# Reshaping a nanobody against an anti-sigma factor antagonist

The target is an anti-sigma factor antagonist from Eubacteriales, or possibly one domain of it.

Target sequence: MLELQTIVKGTDRMIELIGELDIATVDKFKTSVEEARQGATALILNMEKLSFVDSTGVGGLLNVIKSLKNDNIDVKIRNLSAEVYEVFDLLGLPMLLGREVFEQRE

Starting nanobody, numbered sequentially along the chain: EVQLVESGGGLVQPGGSLRLSCTASGMISDINVMGWYRQAPGNQRELAATITVFGVTNYADSVKGRFTISRDKNTVYLQMNSLKPEDTAVYYCHLVALVRRLPLADYWGQGTQVTVSS

In silico complex, binder last:
Amino acid sequence: MLELQTIVKGTDRMIELIGELDIATVDKFKTSVEEARQGATALILNMEKLSFVDSTGVGGLLNVIKSLKNDNIDVKIRNLSAEVYEVFDLLGLPMLLGREVFEQRE
Amino acid sequence: EVQLVESGGGLVQPGGSLRLSCTASGMISDINVMGWYRQAPGNQRELAATITVFGVTNYADSVKGRFTISRDKNTVYLQMNSLKPEDTAVYYCHLVALVRRLPLADYWGQGTQVTVSS
């Protein structure tokens, strides 16, 4: 199950991801991004409440982020849990997407 | 349970080549990393190469340009070219996987001996 909430502020968008990003929910995620990106110069994926991912969900995320970058939309992933970040790091996402996509922590 | 079956080790002359393979069987999640670690006599086990399900590779500096890791589903291969005596080690297959939910679990093969000697 995945719930998506979009907050619009000028040309900025924030999408809240709540629940699981997987084979059953990835199309819903892609649709929400496609709607939110219209008119956007920046898009934040807030993953504070993202509890689970599978490889299909991660694949969809990769495609979405690459598409956004190709359209010169500044994309950031924010508030990853340590558990989800460990999965992303294991899979090599910072190398694939560029570390600048992930907000830096000290 | 997950089992790792390795093959391809042996004795080879300097400058020669070997190809290692490892097949993972059992309940393996689609979120995993496979790879190879090696341990020479008197040394700590060290990373040689890894590959993710997305094809992202990582190599130790000591093997870059000479070793190539690849995978086909749950089988990982290590092509080892231009072998040197310092490559002599036991090579262990390694799998890190998300079994059900976090935390991640890791699994090791029994190891296969690679000896590079004239």

All structures and binding effects here are computed, not measured in a lab.

## V53→M/F54→S

Does V53→M/F54→S help the binder stick to the target?

Result: No, predicted binding is worse.

In the binder's CDR2, V53 only grazes target L91, while F54 rests against target S55, V58, L62 and L91. The variant has no reliable pose. Small, polar serine probably cannot cover that greasy patch, though methionine may share the blame.

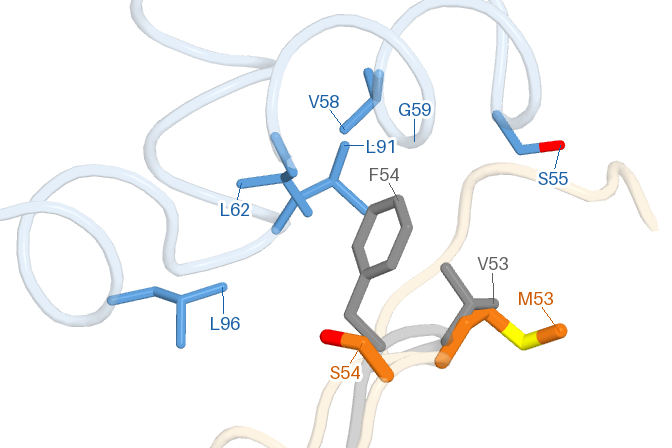
V53→M/F54→S, with old side chains gray, new ones orange and target residues, including V58, L62 and L91, blue. Each close-up shows one of several predicted models, with close polar atoms joined by dashes; only those that persist from model to model count as bonds in the text.

## I31→A/T52→V

Is there a binding penalty for I31→A/T52→V?

Result: Yes, a penalty is predicted.

Binder I31, in CDR1, touches target D54, S55, V87 and L91, and T52, in CDR2, hydrogen-bonds to the L91 backbone. Alanine has less reach, and valine lacks threonine's hydroxyl. Either loss could explain why this variant cannot be placed with confidence.

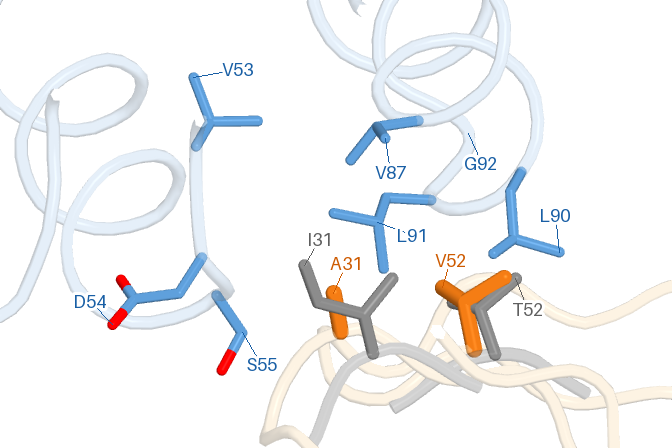
I31→A/T52→V beside target D54, S55, V87 and L91.

## L98→Q

What happens to binding when the binder carries L98→Q?

Result: Predicted binding improves, and this becomes the working design.

The CDR3 leucine hardly reaches target F52, whereas glutamine settles against it. Binder F54 also gains contact with target G59. Glutamine's longer, polar side chain may suit this loop, where target F52 and V53 lie beside the charged D54.

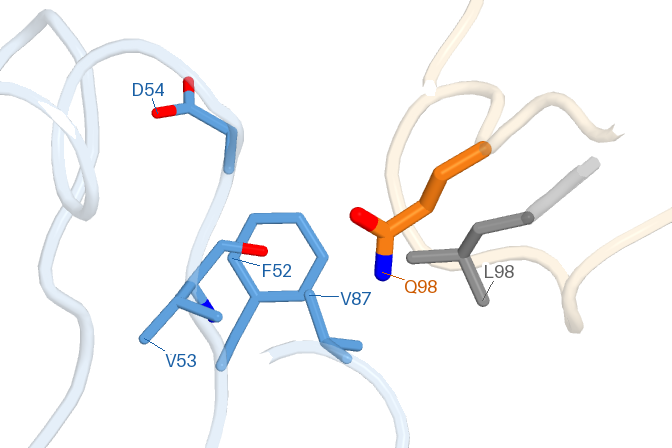
L98→Q near target F52, V53 and D54.

## V33→S/R100→P

What is the binding outcome of V33→S/R100→P?

Result: Modelled binding is severely impaired.

Binder V33, in CDR1, leans on target L90, while R100, in CDR3, makes no lasting contact. No dependable pose emerges for the variant. Serine may give up a useful hydrophobic contact, or proline may distort the loop.

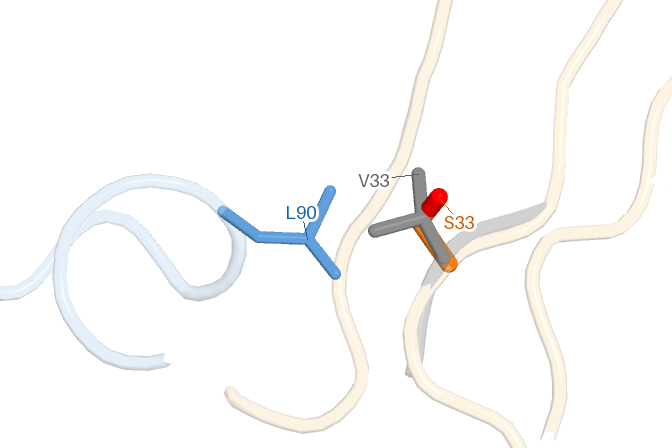
V33→S beside target L90, with the variant laid onto the earlier design's pose.

## N32→G/F54→Y

Does N32→G/F54→Y bind better or worse than the working design?

Result: Much worse, by prediction.

Binder N32, in CDR1, touches target L91, and F54 sits among target V58, G59, L62, L91 and L93. The variant's placement is uncertain. Tyrosine could push a hydroxyl into nonpolar surroundings, while glycine removes a side chain and may loosen CDR1.

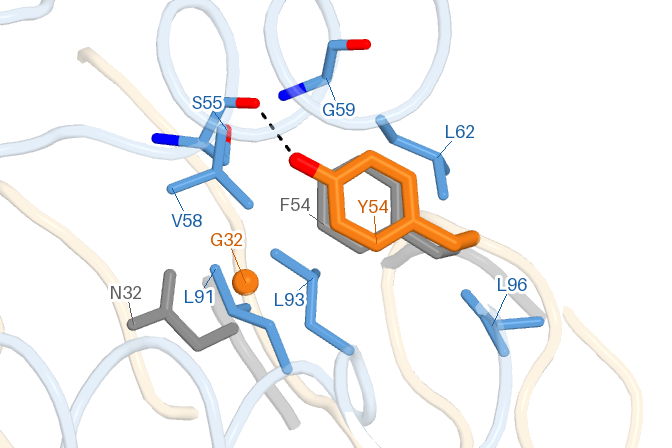
N32→G/F54→Y among target V58, G59, L62, L91 and L93.

## N32→Y/V53→I

Does N32→Y/V53→I give the binder a better grip?

Result: Yes, predicted binding improves, and both swaps are kept.

Where asparagine meets only target L91, tyrosine spreads across S55, L90 and L91 and hydrogen-bonds to the S55 backbone. Binder I53, like the valine before it, just brushes target S55 and L91. The contacts point to tyrosine, but its effect is not isolated.

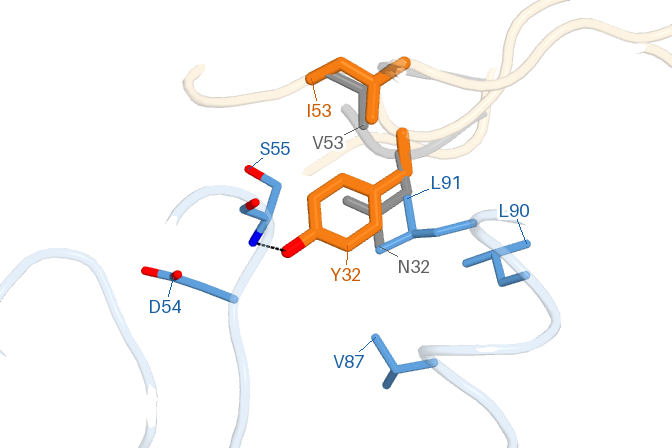
N32→Y/V53→I beside target S55, L90 and L91.

## D30→G

Does D30→G cost any binding?

Result: No, it brings a predicted bonus and joins the working design.

The CDR1 aspartate hydrogen-bonds to target S55, which glycine scarcely touches, so the contacts alone do not explain the gain. Glycine may let the loop relax, or remove an acid that lay near target D54 in the starting design.

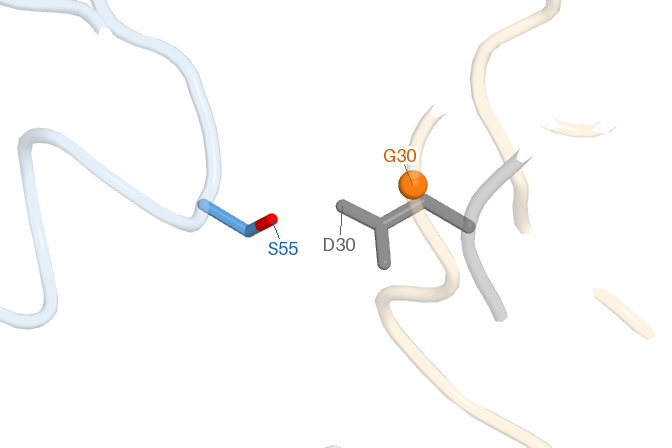
D30→G beside target S55.

## F54→M/R101→P

How does binding respond to F54→M/R101→P?

Result: It is expected to deteriorate sharply.

Binder F54 fills the patch around target V58, L62, L91 and L96, and R101, in CDR3, forms salt bridges with target E20 and D22. The variant finds no convincing pose. Methionine lacks the flat ring, and proline removes the charge and constrains the backbone, so either could be responsible.

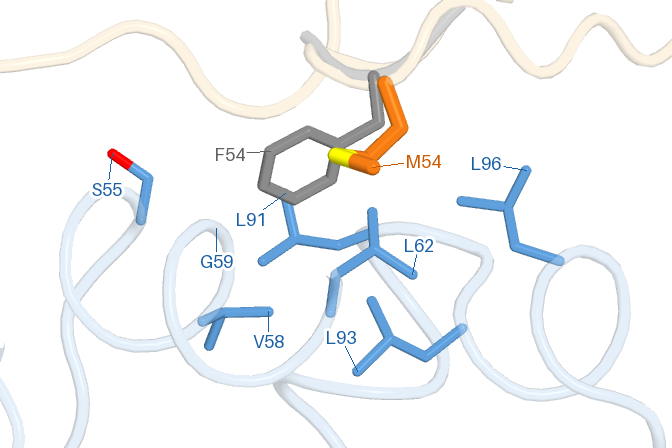
F54→M among target V58, L62, L91 and L96, with the variant laid onto the earlier design's pose.

## G30→S/L104→V

How does G30→S/L104→V affect binding?

Result: Predicted binding is impaired.

Binder S30 only skims target D54, S55 and T56. In CDR3, L104 lightly touches target V87 and L90, and the shorter valine loses steady contact. That lost reach may matter, as may giving up glycine's flexibility.

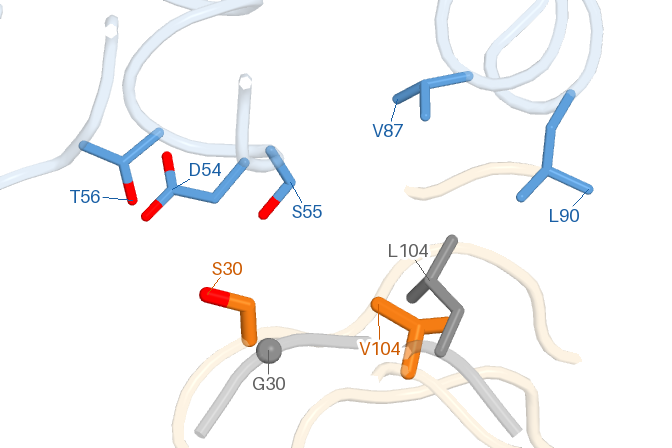
G30→S/L104→V near target S55, V87 and L90.

## Y32→N/P103→S

Is Y32→N/P103→S a better or worse binder than the working design?

Result: Better, by prediction, so both swaps carry forward.

Returning to asparagine gives up tyrosine's broad packing and its hydrogen bond to target S55, leaving faint contact with L91. However, binder I31 now packs against target D54, S55 and V87, suggesting that the two neighbours compete for space. Neither proline nor serine at binder 103 holds a target contact, though serine might ease CDR3's shape.

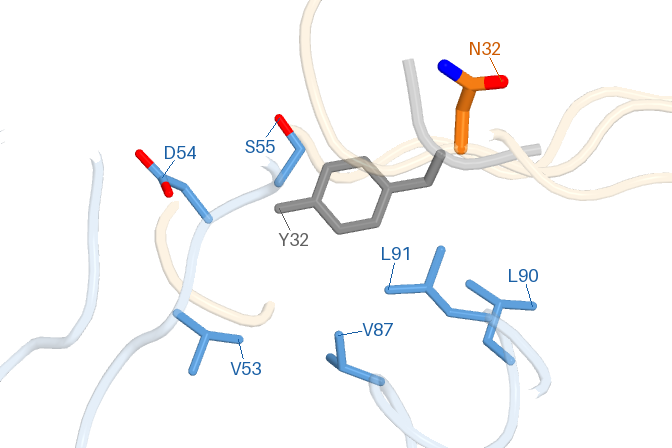
Y32→N near target D54, S55, V87 and L91.

## G30→D/I31→V

Does G30→D/I31→V strengthen binding?

Result: No, predicted binding stays about where it is, and neither swap is kept.

Binder D30, like glycine, only grazes target S55. V31 keeps target D54, S55 and L91 but loses V87, while binder L102 picks up target V84. Since removing this aspartate helped earlier, valine may be offsetting its return.

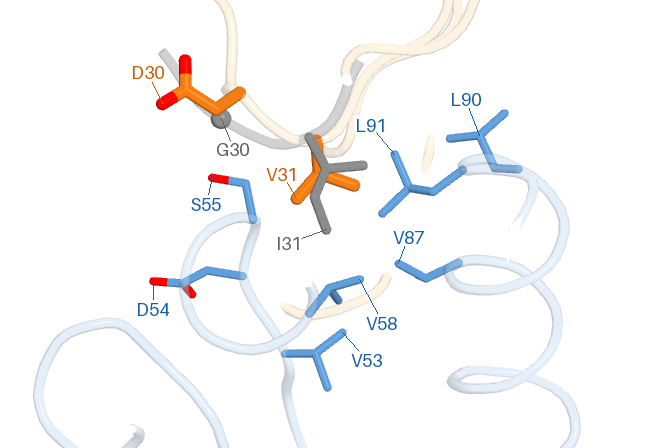
G30→D/I31→V beside target D54, S55, V87 and L91.

## I31→V/V96→R

Does I31→V/V96→R carry a binding penalty?

Result: None; the prediction is a gain, and this is the new working design.

Binder V31 again lets go of target V87. In CDR3, R96 keeps valine's contact with target L90 and adds a salt bridge to E86, while binder I53 gains target S55. Arginine plausibly suits this helix, with a hydrocarbon stem for the leucine and a positive tip for the glutamate.

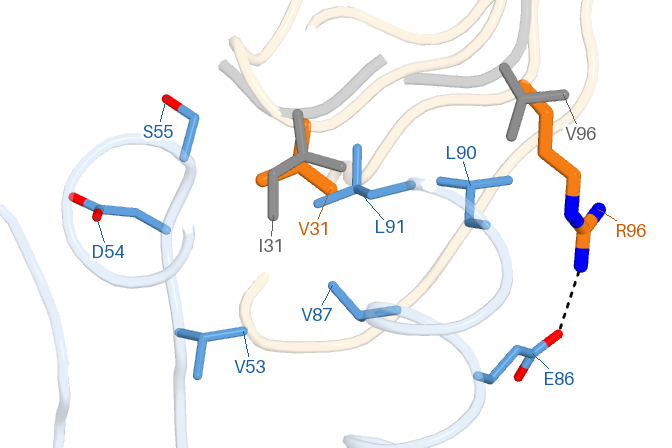
I31→V/V96→R near target S55, E86, L90 and L91.

## R96→H

What does R96→H do to binding?

Result: Computed binding falls steeply.

Histidine still rests on target L90, but the salt bridge to E86 disappears. It is shorter than arginine and mostly uncharged at neutral pH, so this lone swap suggests that the charge pairing matters.

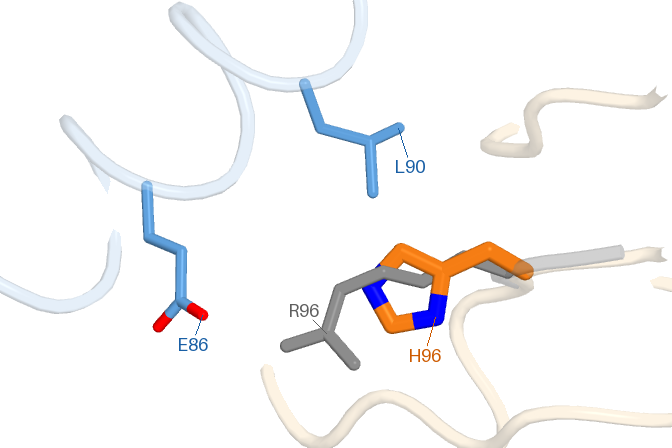
R96→H beside target E86 and L90.

## R96→Y

How does binding fare with R96→Y?

Result: It is predicted to weaken, though less than with histidine.

Tyrosine also keeps target L90 without the salt bridge. Binder S29 gains a backbone hydrogen bond to target S55, and V31 trades target S55 for V87. Binder V56 and L104 lose target M95 and E86, respectively. A bigger ring seems no substitute for the charge.

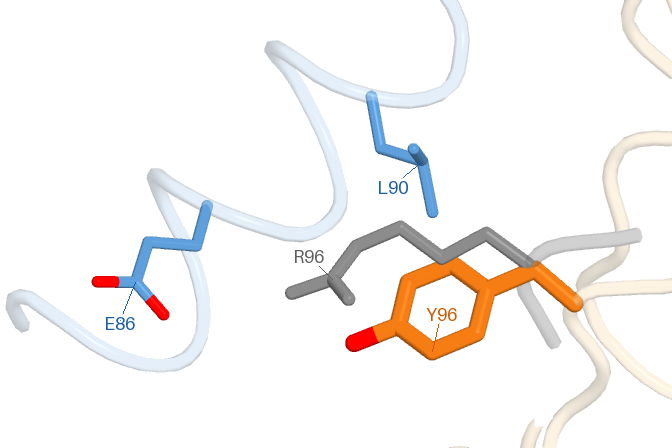
R96→Y beside target E86 and L90.

## V31→T/N32→Y

Does V31→T/N32→Y bind better or worse than the working design?

Result: Better in the prediction, and both swaps stay.

Threonine is about valine's size but carries a hydroxyl. It drops target D54, keeps packing on S55 and L91, and hydrogen-bonds to both the side chain and backbone of S55. Binder G30's backbone also bonds to that serine, while I53 slips off it. Binder Y32, like asparagine, merely brushes target L90 and L91, making threonine the likelier contributor.

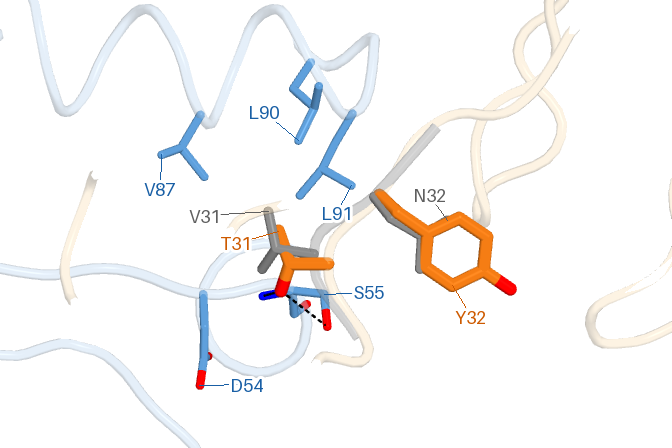
V31→T/N32→Y beside target S55, L90 and L91.

## G30→E/Y32→K

Does G30→E/Y32→K tighten the binder's hold?

Result: No, modelled binding is roughly level, so the working design stands.

Binder E30 loses glycine's backbone hydrogen bond to target S55, and T31 stops packing there. K32 sits as loosely by target L90 and L91 as tyrosine does. These peripheral positions appear tolerant, although opposing effects could be cancelling.

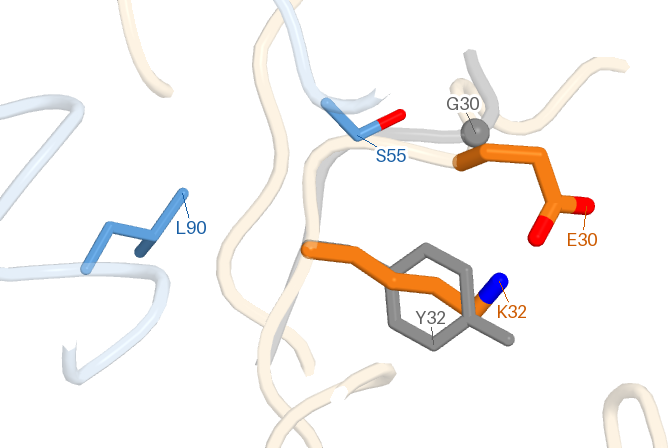
G30→E/Y32→K near target S55 and L90.

## T31→I

Is any binding lost with T31→I?

Result: Yes, the predicted penalty is large.

Isoleucine touches more of the target, namely V53, D54, S55, V87 and L91, and binder F54 gains target L93. But threonine's hydrogen bonds to S55 vanish, along with the one from binder G30's backbone. Isoleucine served in earlier designs, yet here extra packing apparently cannot replace those bonds.

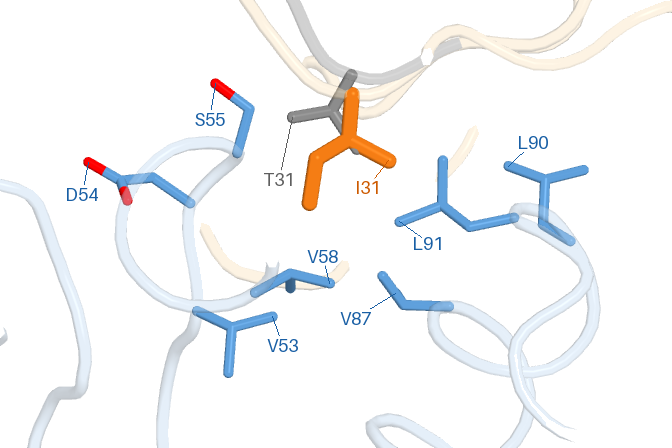
T31→I among target V53, D54, S55, V87 and L91.

## The final design

The best design overall is the one reached with V31→T/N32→Y. It differs from the start by D30→G/I31→T/N32→Y/V53→I/V96→R/L98→Q/P103→S, has a confidently modelled interface and is predicted to bind far better.

Final sequence: EVQLVESGGGLVQPGGSLRLSCTASGMISGTYVMGWYRQAPGNQRELAATITIFGVTNYADSVKGRFTISRDKNTVYLQMNSLKPEDTAVYYCHLRAQVRRLSLADYWGQGTQVTVSS

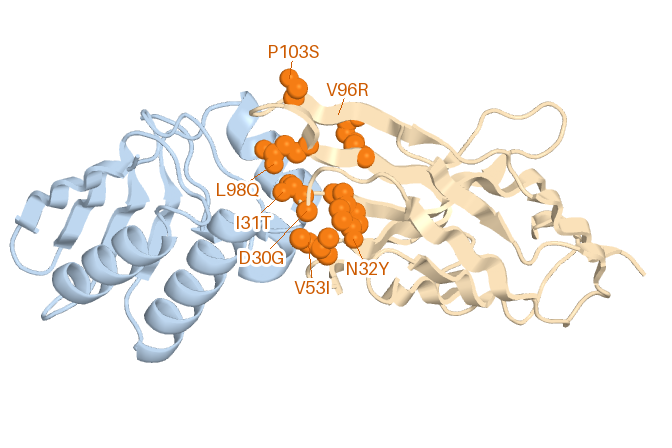
The final complex, with the target pale blue, the binder pale orange and side chains that differ from the start as orange spheres.

## What this target wants

The predictions favor a hydrophobic core with well-placed polar partners around it. At the core, binder F54 covers target V58, G59, L91 and L96, V56 meets G92, M95 and L96, and V33 and L104 rest on L90. Binder I53 packs on target L91, while T52 hydrogen-bonds to its backbone.

Around that core, the strongest evidence is for threonine at binder 31, bonding to target S55, and arginine at 96, pairing with target E86. Glutamine at 98 is also favored, packing on target F52 and bonding to the V53 backbone. Binder R101 pairs with target E20, and L102 touches F52 and E83. Glycine is a good choice at binder 30, while the preference at 32 seems to depend on its neighbours.

The predictions argue against histidine or tyrosine at binder 96, and against trading T31's hydrogen bonds for bulk. Replacing binder F54, V33 or T52, shortening L104, or putting proline at 100 or 101 also looks risky, though each was tried only alongside another swap.